Substitutions in a nanobody against a CobB/CobQ-like glutamine amidotransferase domain

The target here was the CobB/CobQ-like glutamine amidotransferase domain-containing protein from an Actinomycetes bacterium, and the binder was a nanobody of 113 residues. Structures and outcomes alike were computed rather than measured, so real binding could respond differently to any of these changes. Residues are numbered sequentially along each chain, not by an antibody scheme.

Target sequence: MIRLLELYPEHLNLNGDRGNLVVLQRRLEWAAIEVQVSSYRPGESLGSEAPDFVLLGHGSPAAWRQIYADLARIAPTLQSWIDGSTQMLAVSSGFAALHGLIRGLPTEVNKVPRISKFEVAEFENGQVVGYKNTDLDLPTLERFGNLIGTVLHGPILAKNTQFTSDLIGLMMNGQTKNLDLSPAISRYAEDACKLAIELSSE
Starting design: EVQLVESGGGVVQPGGSLRLSCVASRIKSGFFVMAWYRQTPGNQRDWLATIDDPSSTYYADSVKGRFTVSRDNAKNTVYLQMNSLRPEDTALYYCRDVESFYWGQGTLVTVSS

Modelled complex:
């Protein structure tokens, strides 16, 4: 069973970042992998079990005003999880918020003129595409151990089937060699994801 | 633009106390969610404490019981009271505005005899 955790879904759904979680869930279920999805809200207790995946999405300045202190409080637990085997994706302001809270990230995040365009980023096993809409000088897409930080939206996991497959491989400790990740199955996952994005976004 | 100015740093003996201030200007919302960090040379900035609105406070384990964050909204100021200081607390201390992600310039605290 694979455990997916979304942080602050009621605050961090600007630009539909929860679509990343939906895509991941559908891809795993299509591969006949049992999935448990949980949500974390401000003030709650994190469970004792580390999840396999954590999503920290993008939110408005007002959202961050409400949740930042809580993120800072739970950050040592998040650090412990990603130091283990937990994979994490942090998007835009979520990526910015982790600077200074999670080890190994650059310490400064400065504002720059807003960039709003589709972009192709080189990453590990190929190219990753997404919509870059940011006024922060963050890396477009970068791995910091088990954490991936990005300013690419789309959602990125829907637009990049190989990137998503590689992430699933990491979540399963490379035990995907015998899983059916065929293009036909991946296409069904993409079609289901497009519908889920439409239902979960604006 | 938010402008942040830290002050109150200095040299203190082990076991001593200091109170840092972070004055913020040009805040749109009329209240602040502010965080304190510190940085030693060659290392990343480490989170220490956060105060939200209306005044809930949160602390890193390394400073719980020794540091206290507080605010004076009339002065647009957040404070960090540091007690029982240790040589390991020697660092450049920063405040950060959570909404804008801006940093102050930092104020130096040196704990040595």
């Amino acid at each position: 069973m694979i455990r997916l955790l979304e942080l602050y879904p009621e605050h961090l759904n600007l630009n539909g970042d929860r679509g990343n979680l939906v895509v991941l869930q559908r891809r795993l279920e299509w591969a006949a992998i049992e999935v448990q999805v949980s949500s974390y809200r401000p003030g709650e207790s994190l469970g004792s079990e580390a999840p396999d995946f954590v999503l920290l999405g993008h939110g408005s300045p007002a959202a961050w005003r409400q949740i930042y202190a809580d993120l800072a409080r739970i950050a040592p637990t998040l650090q412990s999880w990603i130091d283990g085997s937990t994979q994490m994706l942090a998007v835009s302001s979520g990526f910015a918020a982790l600077h200074g809270l999670i080890r190994g990230l650059p310490t400064e995040v400065n504002k720059v003129p807003r960039i709003s365009k589709f972009e192709v980023a080189e990453f590990e096993n190929g190219q990753v595409v997404g919509y870059k809409n940011t006024d922060l000088d963050l890396p477009t897409l970068e791995r910091f151990g088990n954490l991936i930080g990005t300013v690419l939206h789309g959602p990125i996991l829907a637009k990049n089937t190989q990137f998503t497959s590689d992430l699933i491989g990491l979540m399963m400790n490379g035990q995907t060699k015998n899983l059916d990740l065929s293009p036909a199955i991946s296409r069904y996952a993409e079609d289901a994801c497009k519908l889920a994005i439409e239902l979960s976004s604006e | 633009e938010v402008q942040l100015v830290e002050s109150g740093g200095g040299v203190v003996q082990p076991g001593g106390s200091l109170r840092l201030s972070c004055v913020a200007s040009r805040i749109k919302s009329g209240f602040f969610v502010m965080a304190w960090y510190r940085q030693t040379p060659g290392n990343q900035r480490d989170w220490l404490a956060t105060i939200d609105d209306p005044s809930s406070t949160y602390y890193a384990d390394s400073v719980k019981g020794r540091f206290t964050v507080s605010r004076d909204n009339a002065k647009n100021t957040v404070y960090l009271q540091m007690n029982s200081l240790r040589p390991e607390d020697t660092a450049l201390y920063y405040c950060r505005d959570v909404e804008s992600f801006y940093w102050g310039q930092g104020t130096l605290v040196t704990v040595s005899s």

The starting nanobody sat across a helical stretch of the target (W64, R65, Y68, A69, A72, R73) and the nearby loops (H99 to L101, T107 to K111). That surface mixes nonpolar patches with charged side chains. In CDR1, V33 rested on R65. In CDR2, T50 and Y58 covered A69. In CDR3, E99 formed a salt bridge with R65, R96 hydrogen-bonded to the backbone of H99, and F101 lay among W64, S93, A96 and A97. The framework helped too: W47 sat against A72 and L101, and R45 paired with E108.

The first mutant carried F32Y and T50I. F32, in CDR1, had no steady contact with the target, while T50, in CDR2, lay against Y68 and A69. For this mutant, predicted target affinity versus the starting design was far higher, so it became the template. I50 kept the same two neighbors and Y32 still had no steady contact. Isoleucine is more nonpolar than threonine, which probably suits Y68 and A69, though the two substitutions were not separated.

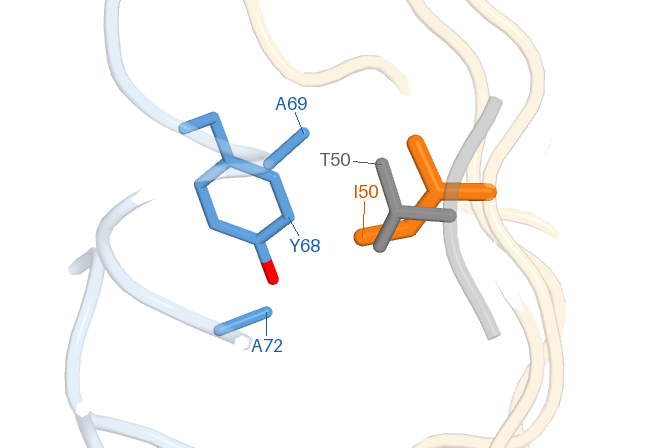
T50I near the target's Y68, A69 and A72, with the old side chain in gray, the new one in orange and the target's residues in blue. In every panel, a dashed line is a polar contact in that particular model; only those that persist from model to model count as bonds in the text.

Next came S29Y, F31L and V98I. S29 had no steady contact, F31 only grazed R65, and V98 in CDR3 sat against W64 and Y68. Scoring this mutant suggested poorer binding to the target than the template, which stayed in place. I98 kept Y68 but lost W64, L31 lost its slight touch on R65, and Y29 found nothing steady. The bulkier side chain at 98 may simply have fitted less well beside W64, but the set doesn't show which substitution cost the most.

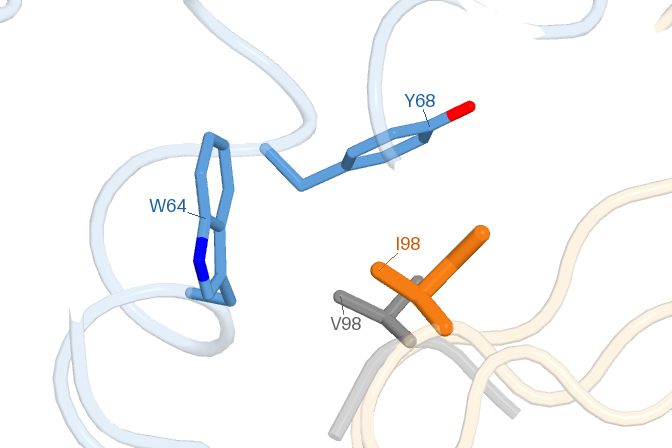
V98I near the target's W64 and Y68.

F31L was then combined with I50T and F101Y. In the template, I50 covered Y68 and A69, and F101 was surrounded by W64, Y68, S93, A96 and A97. With the three substitutions introduced, the predicted affinity of the binder for the target fell, and the template was kept. T50 held its two contacts, while Y101 moved to A96 and L136. Returning to the more polar threonine may have weakened the nonpolar contact at 50, in line with the first mutant, but F101Y changed far more of the contacts.

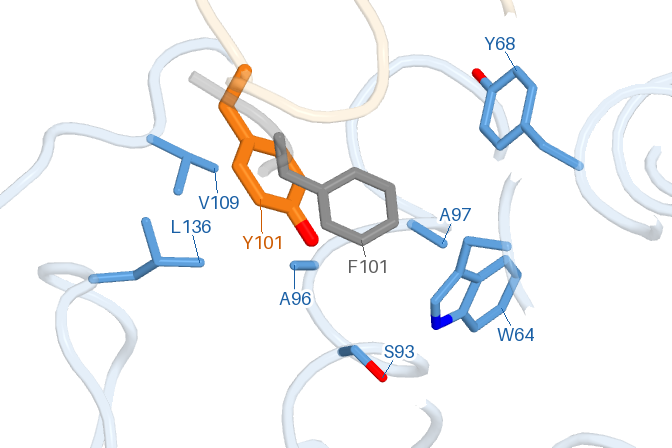
F101Y near the target's W64, Y68, S93, A96, A97, V109 and L136.

The following mutant had V33I, Y58H and Y102F. V33 lay on R65, Y58 on A69, and Y102 touched K111 and L136 while hydrogen-bonding to D135. Scored against the template, its verdict was strongly detrimental to predicted binding, and it was dropped. I33 and H58 kept their predecessors' contacts, but F102 kept only K111. Phenylalanine has no hydroxyl, so it could not replace the hydrogen bond to D135. That is a likely part of the loss, though not an isolated one.

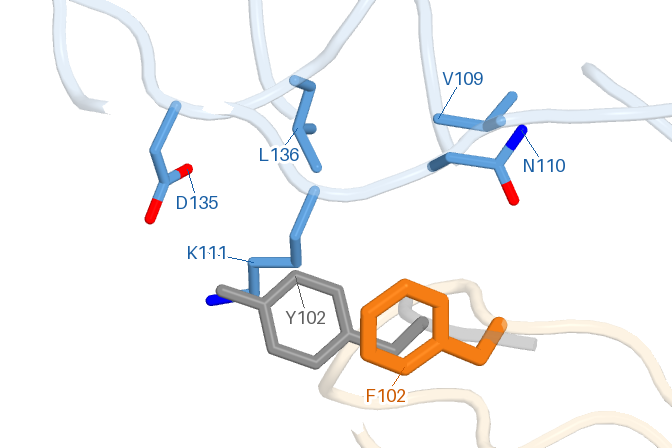
Y102F near the target's V109, N110, K111, D135 and L136.

F31L, V98I and F101Y were tried together next. The residues they replaced were the grazing F31, V98 on W64 and Y68, and F101 in its mostly nonpolar surroundings. For this mutant, predicted target affinity versus the template was similar, and the template was not replaced. I98 kept only Y68, and Y101 moved to A96, V109 and L136. The lost and gained contacts may roughly have balanced. It also suggests that moving residue 101 towards L136 need not be costly in itself.

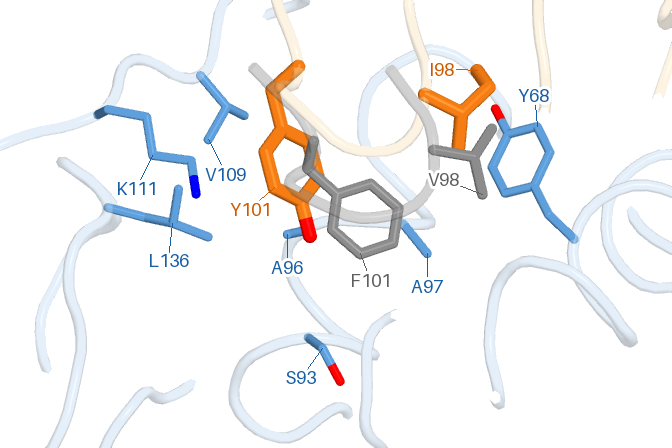
F101Y and V98I near the target's Y68, S93, A96, A97, V109, K111 and L136.

Another mutant took V33W, R96T and E99Q. V33 rested on R65, R96 hydrogen-bonded to the backbone of A96 and H99 on the target, and E99 touched P61 and formed the salt bridge with R65. Scoring it suggested far poorer binding to the target, so the template stood. The modelled complex was too uncertain for its new contacts to be read. Glutamine is uncharged and cannot form a salt bridge with R65, which may have contributed, alongside a much larger side chain at 33 and the loss of arginine at 96.

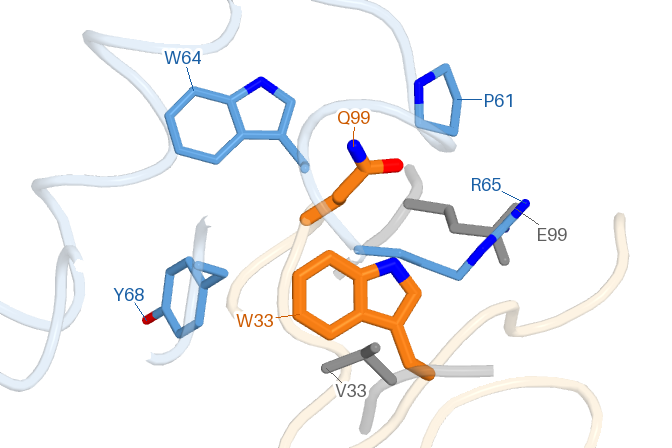
V33W and E99Q near the target's P61, W64, R65 and Y68.

E99D, F101I and Y102Q changed three neighbors in CDR3: the partner of R65, the aromatic residue near W64 and Y68, and the tyrosine bonded to D135. With these introduced, the predicted affinity of the binder for the target fell, and the template was retained. D99 kept the salt bridge but lost the contact with P61, I101 moved to V109 and L136, and Q102 made only slight contact with K111. The likeliest common thread is size, since all three new side chains are smaller and covered less of the target.

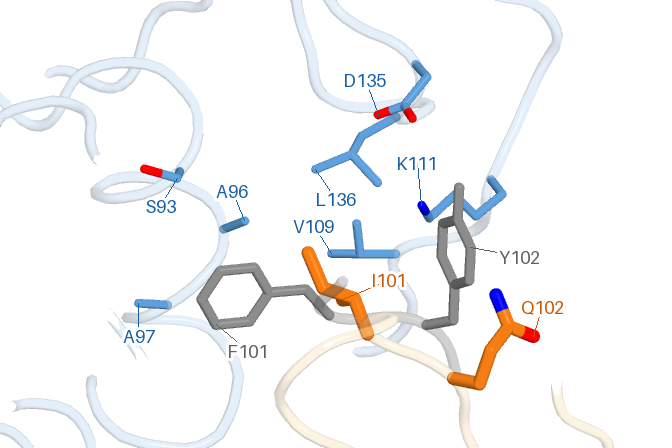
F101I and Y102Q near the target's S93, A96, A97, V109, K111, D135 and L136.

The next mutant combined F31Y, R96A and E99H. The residues replaced were F31 at the edge of R65, R96 on the backbone of the target's A96 and H99, and E99 in its salt bridge with R65. Scored against the template, it drew a strongly detrimental verdict for predicted binding and was not carried forward. No dependable placement came out of the modelling, so nothing can be said about new contacts. Alanine cannot make the side-chain hydrogen bonds of arginine, and histidine lacks glutamate's negative charge, so two polar anchors were probably lost at once.

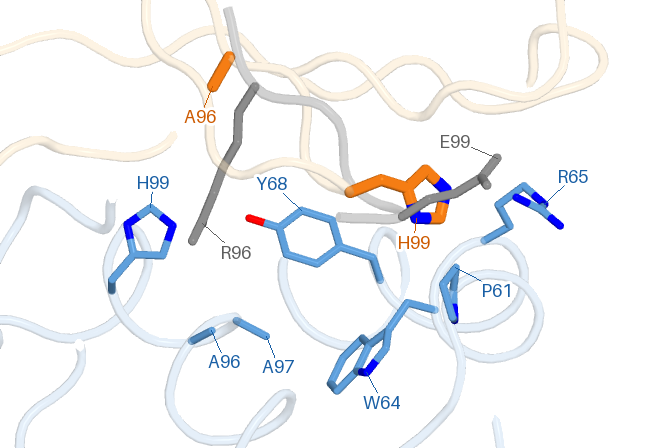
E99H and R96A near the target's P61, W64, R65, Y68, A96, A97 and H99.

V98L, S100K and Y102D followed, also all in CDR3. V98 sat on W64 and Y68, S100 lightly touched L136, and Y102 made its contacts with K111, L136 and D135. For this mutant, predicted target affinity versus the template was far lower, and the template stayed. The placement was again too uncertain to interpret contact by contact. One plausible problem is charge, because D102 would put a negative side chain where tyrosine had been bonded to the negatively charged D135.

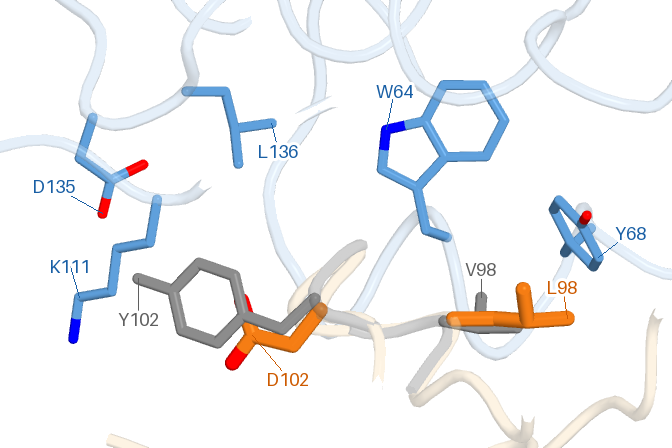
Y102D and V98L near the target's W64, Y68, K111, D135 and L136, with the mutant laid onto the earlier design's pose.

F31K, V33L and Y102S came next, replacing F31 and V33, both near R65, and the same Y102. Scoring the mutant suggested poorer binding to the target, and the template was kept. K31 gained a hydrogen bond to R65 through its own backbone, L33 moved from R65 to Y68, and S102 was left with slight contact to K111. Serine is much smaller than tyrosine and lost both L136 and D135, a likely contributor given that the other replacements at 102 also came in losing sets.

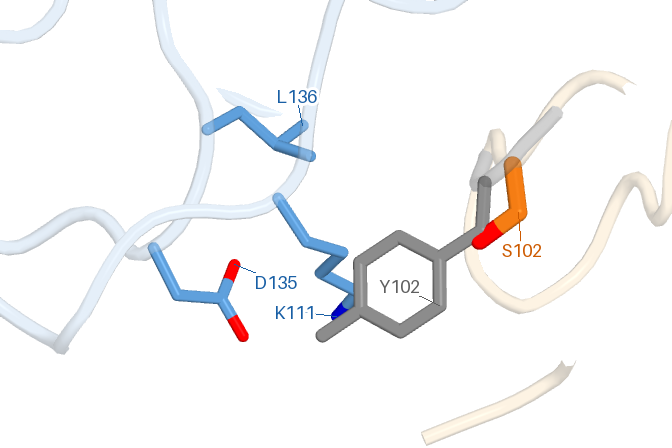
Y102S near the target's K111, D135 and L136.

V33I returned, this time with S56N and Y58A in CDR2. V33 lay on R65, S56 had no steady contact, and Y58 covered A69. With these introduced, the predicted affinity of the binder for the target rose by a large margin, and this mutant became the template. The whole binder shifted. I33 now touched Y68 as well as R65, A58 met A72 and R73, N56 grazed A69, and I50 gained A72. The small alanine may have allowed the closer fit, since V33I had also appeared in a losing set with histidine at 58.

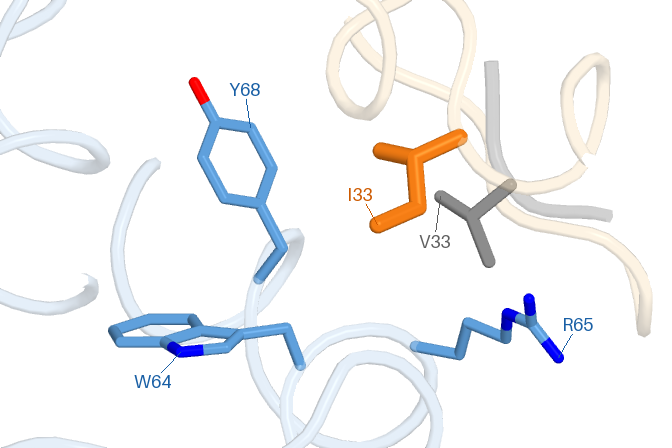
V33I near the target's W64, R65 and Y68.

On that template, S29D, S100N and F101Y were introduced. S29 just reached R65, S100 had no steady contact, and F101 now lay on A96, V109 and L136. Scored against the template, the mutant earned a beneficial verdict for predicted binding, and it took over as the template. Y101 exchanged A96 for K111, N100 grazed K111, I33 gained W64, and D52 hydrogen-bonded to the backbone of A69. Tyrosine's polar hydroxyl may suit the mixed surface near K111 better than phenylalanine, though three changes share the gain.

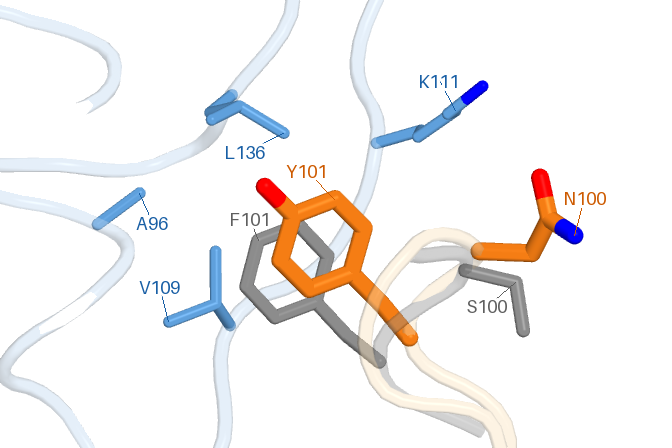
F101Y and S100N near the target's A96, V109, K111 and L136.

The next mutant held N56H, R96S and Y101V. N56 lightly touched Q66 and A69, R96 hydrogen-bonded to the backbone of H99, and Y101 covered V109, K111 and L136. For this mutant, predicted target affinity versus the template was far lower, and it was set aside. H56 and S96 had no steady contact, and V101 kept only V109. The shorter side chains at 96 and 101 probably could not span the same distance.

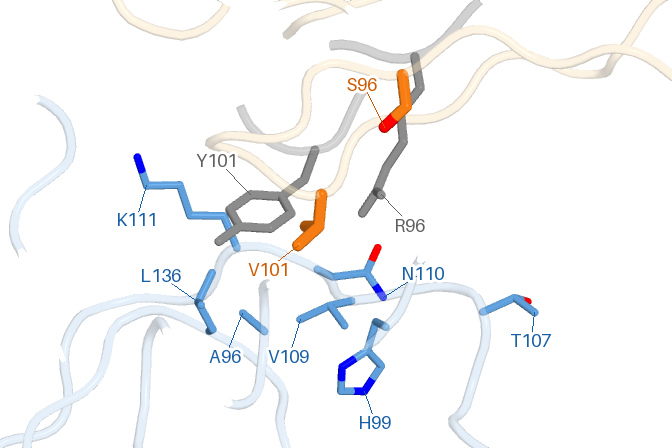
Y101V and R96S near the target's A96, H99, T107, V109, N110, K111 and L136.

D52M and A58L were paired in CDR2. D52 touched A69 and hydrogen-bonded to its backbone, while A58 sat against A69, A72 and R73. Scoring the pair suggested far poorer binding to the target, and the template was unchanged. L58 kept all three neighbors and M52 lay on R65 and A69, but the hydrogen bond was gone, as was the salt bridge between R45 and E108. Methionine's nonpolar side chain is a poor substitute for aspartate in that hydrogen bond, and leucine's extra bulk may also have hurt.

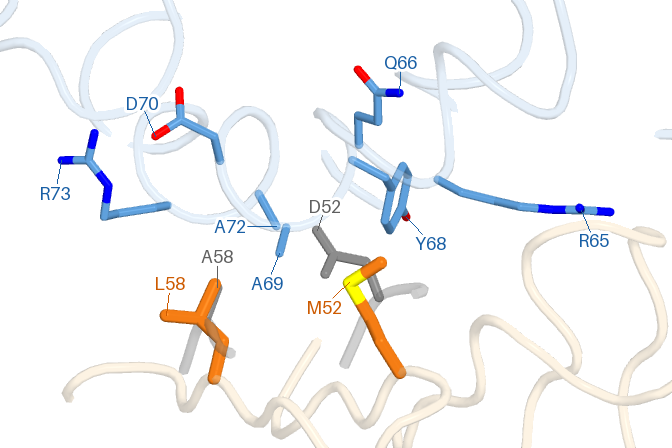
D52M and A58L near the target's R65, Q66, Y68, A69, D70, A72 and R73.

D53E and P54D altered the tip of CDR2, where D53 touched R65 and bonded to it backbone to backbone, and P54 rested on Q66. With both introduced, the predicted affinity of the binder for the target held steady, so the template stayed. E53 only brushed R65 and D54 had no steady contact, yet D29 gained a salt bridge with R65. That new charge pairing may have offset the losses.

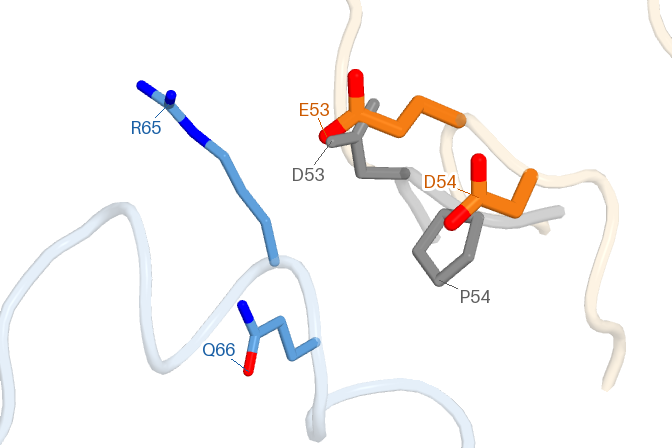
D53E and P54D near the target's R65 and Q66.

Y32R, D52Y and T57G were then combined. Y32 lay on R65, D52 held A69, and T57 only grazed A69. Scored against the template, the mutant's verdict was strongly detrimental to predicted binding, and it was discarded. R32 came close to R65, Y52 made slight contact with R65 in place of its A69 contacts, and G57 touched nothing steadily. Two positive charges near each other should repel, a plausible part of the large drop.

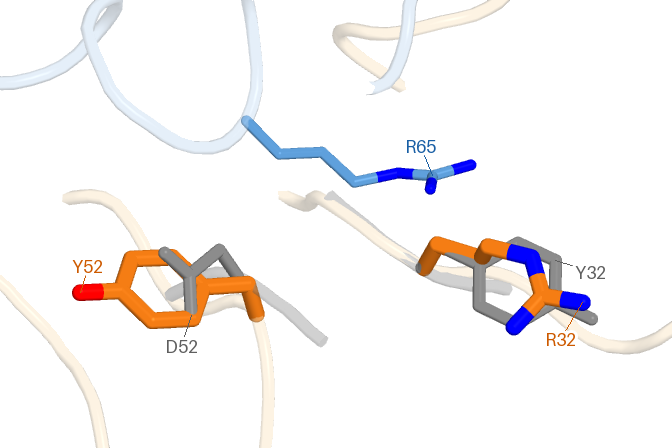
D52Y and Y32R near the target's R65, with the old binder laid onto the new pose.

Y32K came with P54S and Y101F. The residues replaced were Y32 on R65, P54 on Q66, and Y101 on V109, K111 and L136. For this mutant, predicted target affinity versus the template was far lower, and the template was kept. K32 still touched R65, S54 lost Q66, and F101 exchanged K111 for A96. Lysine again put a positive charge beside R65, so repulsion may have contributed here as well.

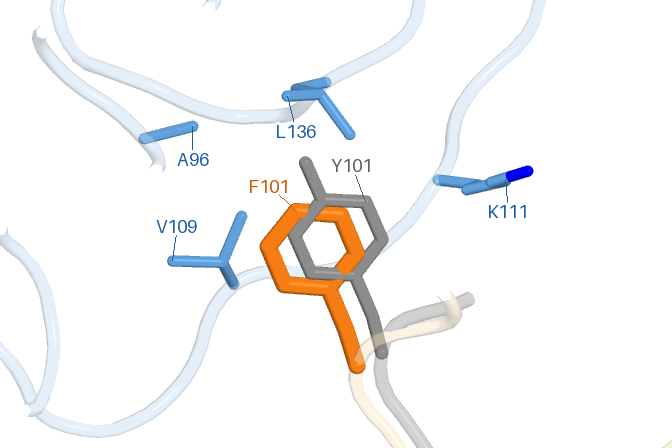
Y101F near the target's A96, V109, K111 and L136 in the mutant that also carried Y32K and P54S.

Y101F was also tried with D52E and N56Y. D52 held A69 and its backbone, N56 grazed Q66 and A69, and Y101 had the same three neighbors as before. Scoring the mutant suggested far poorer binding to the target, and the template remained. E52 kept both of its interactions, Y56 settled on A69, and F101 again took A96 in place of K111. I33 lost W64 and D53 lost R65, but the contacts don't fully explain so large a drop.

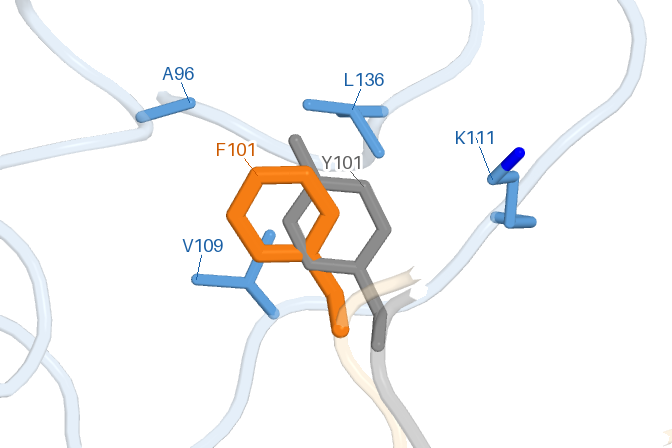
Y101F near the target's A96, V109, K111 and L136 in the mutant that also carried D52E and N56Y.

The best design overall was therefore the S29D, S100N and F101Y mutant, which also carried F32Y, T50I, V33I, S56N and Y58A. Its predicted affinity was far higher than that of the starting design.

Final design: EVQLVESGGGVVQPGGSLRLSCVASRIKDGFYIMAWYRQTPGNQRDWLAIIDDPSNTAYADSVKGRFTVSRDNAKNTVYLQMNSLRPEDTALYYCRDVENYYWGQGTLVTVSS

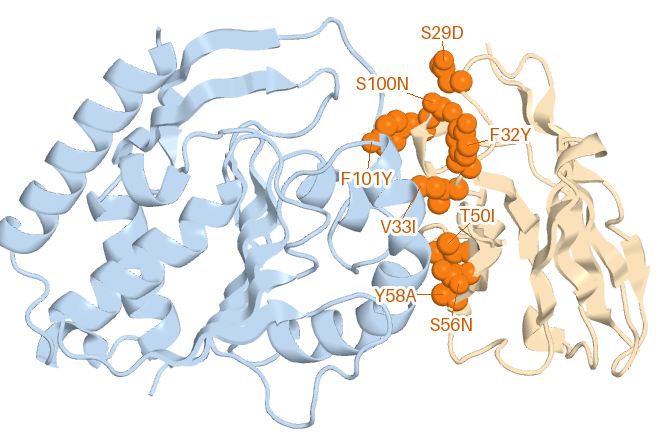
The whole final complex, with the target in pale blue, the binder in pale orange and the side chains that differ from the start as orange spheres.

As for what this target wants from a binder, the predictions favored a nonpolar center ringed by specific polar contacts. Binder positions 33 and 50 face R65, Y68 and A69, and isoleucine served well at both. Leucine and tryptophan at 33 appeared only in losing sets, and threonine at 50 was the weaker choice in both directions, though always with other changes. Position 58 favored small alanine; tyrosine, histidine and leucine belonged to weaker designs. Valine at 98 was never improved upon.

The polar positions looked less forgiving. E99 pairs with R65, R96 reaches the backbone of H99, and D52 reaches the backbone of A69; every set that replaced one of them lost predicted affinity. At 52, even glutamate, which kept the contacts, came in a losing set. Position 32 favored tyrosine, and a positive charge there, facing R65, is best avoided. Y102 also seems worth keeping, since phenylalanine, glutamine, aspartate and serine all came with losses.

Position 101 depended on context. Tyrosine there came with a loss, a draw and then a gain once the binder had shifted, after which phenylalanine and valine appeared only in much weaker mutants. The tip of CDR2, at 53 and 54, tolerated D53E with P54D. Because nearly every substitution was tested in company, these are preferences to check one at a time, not settled rules.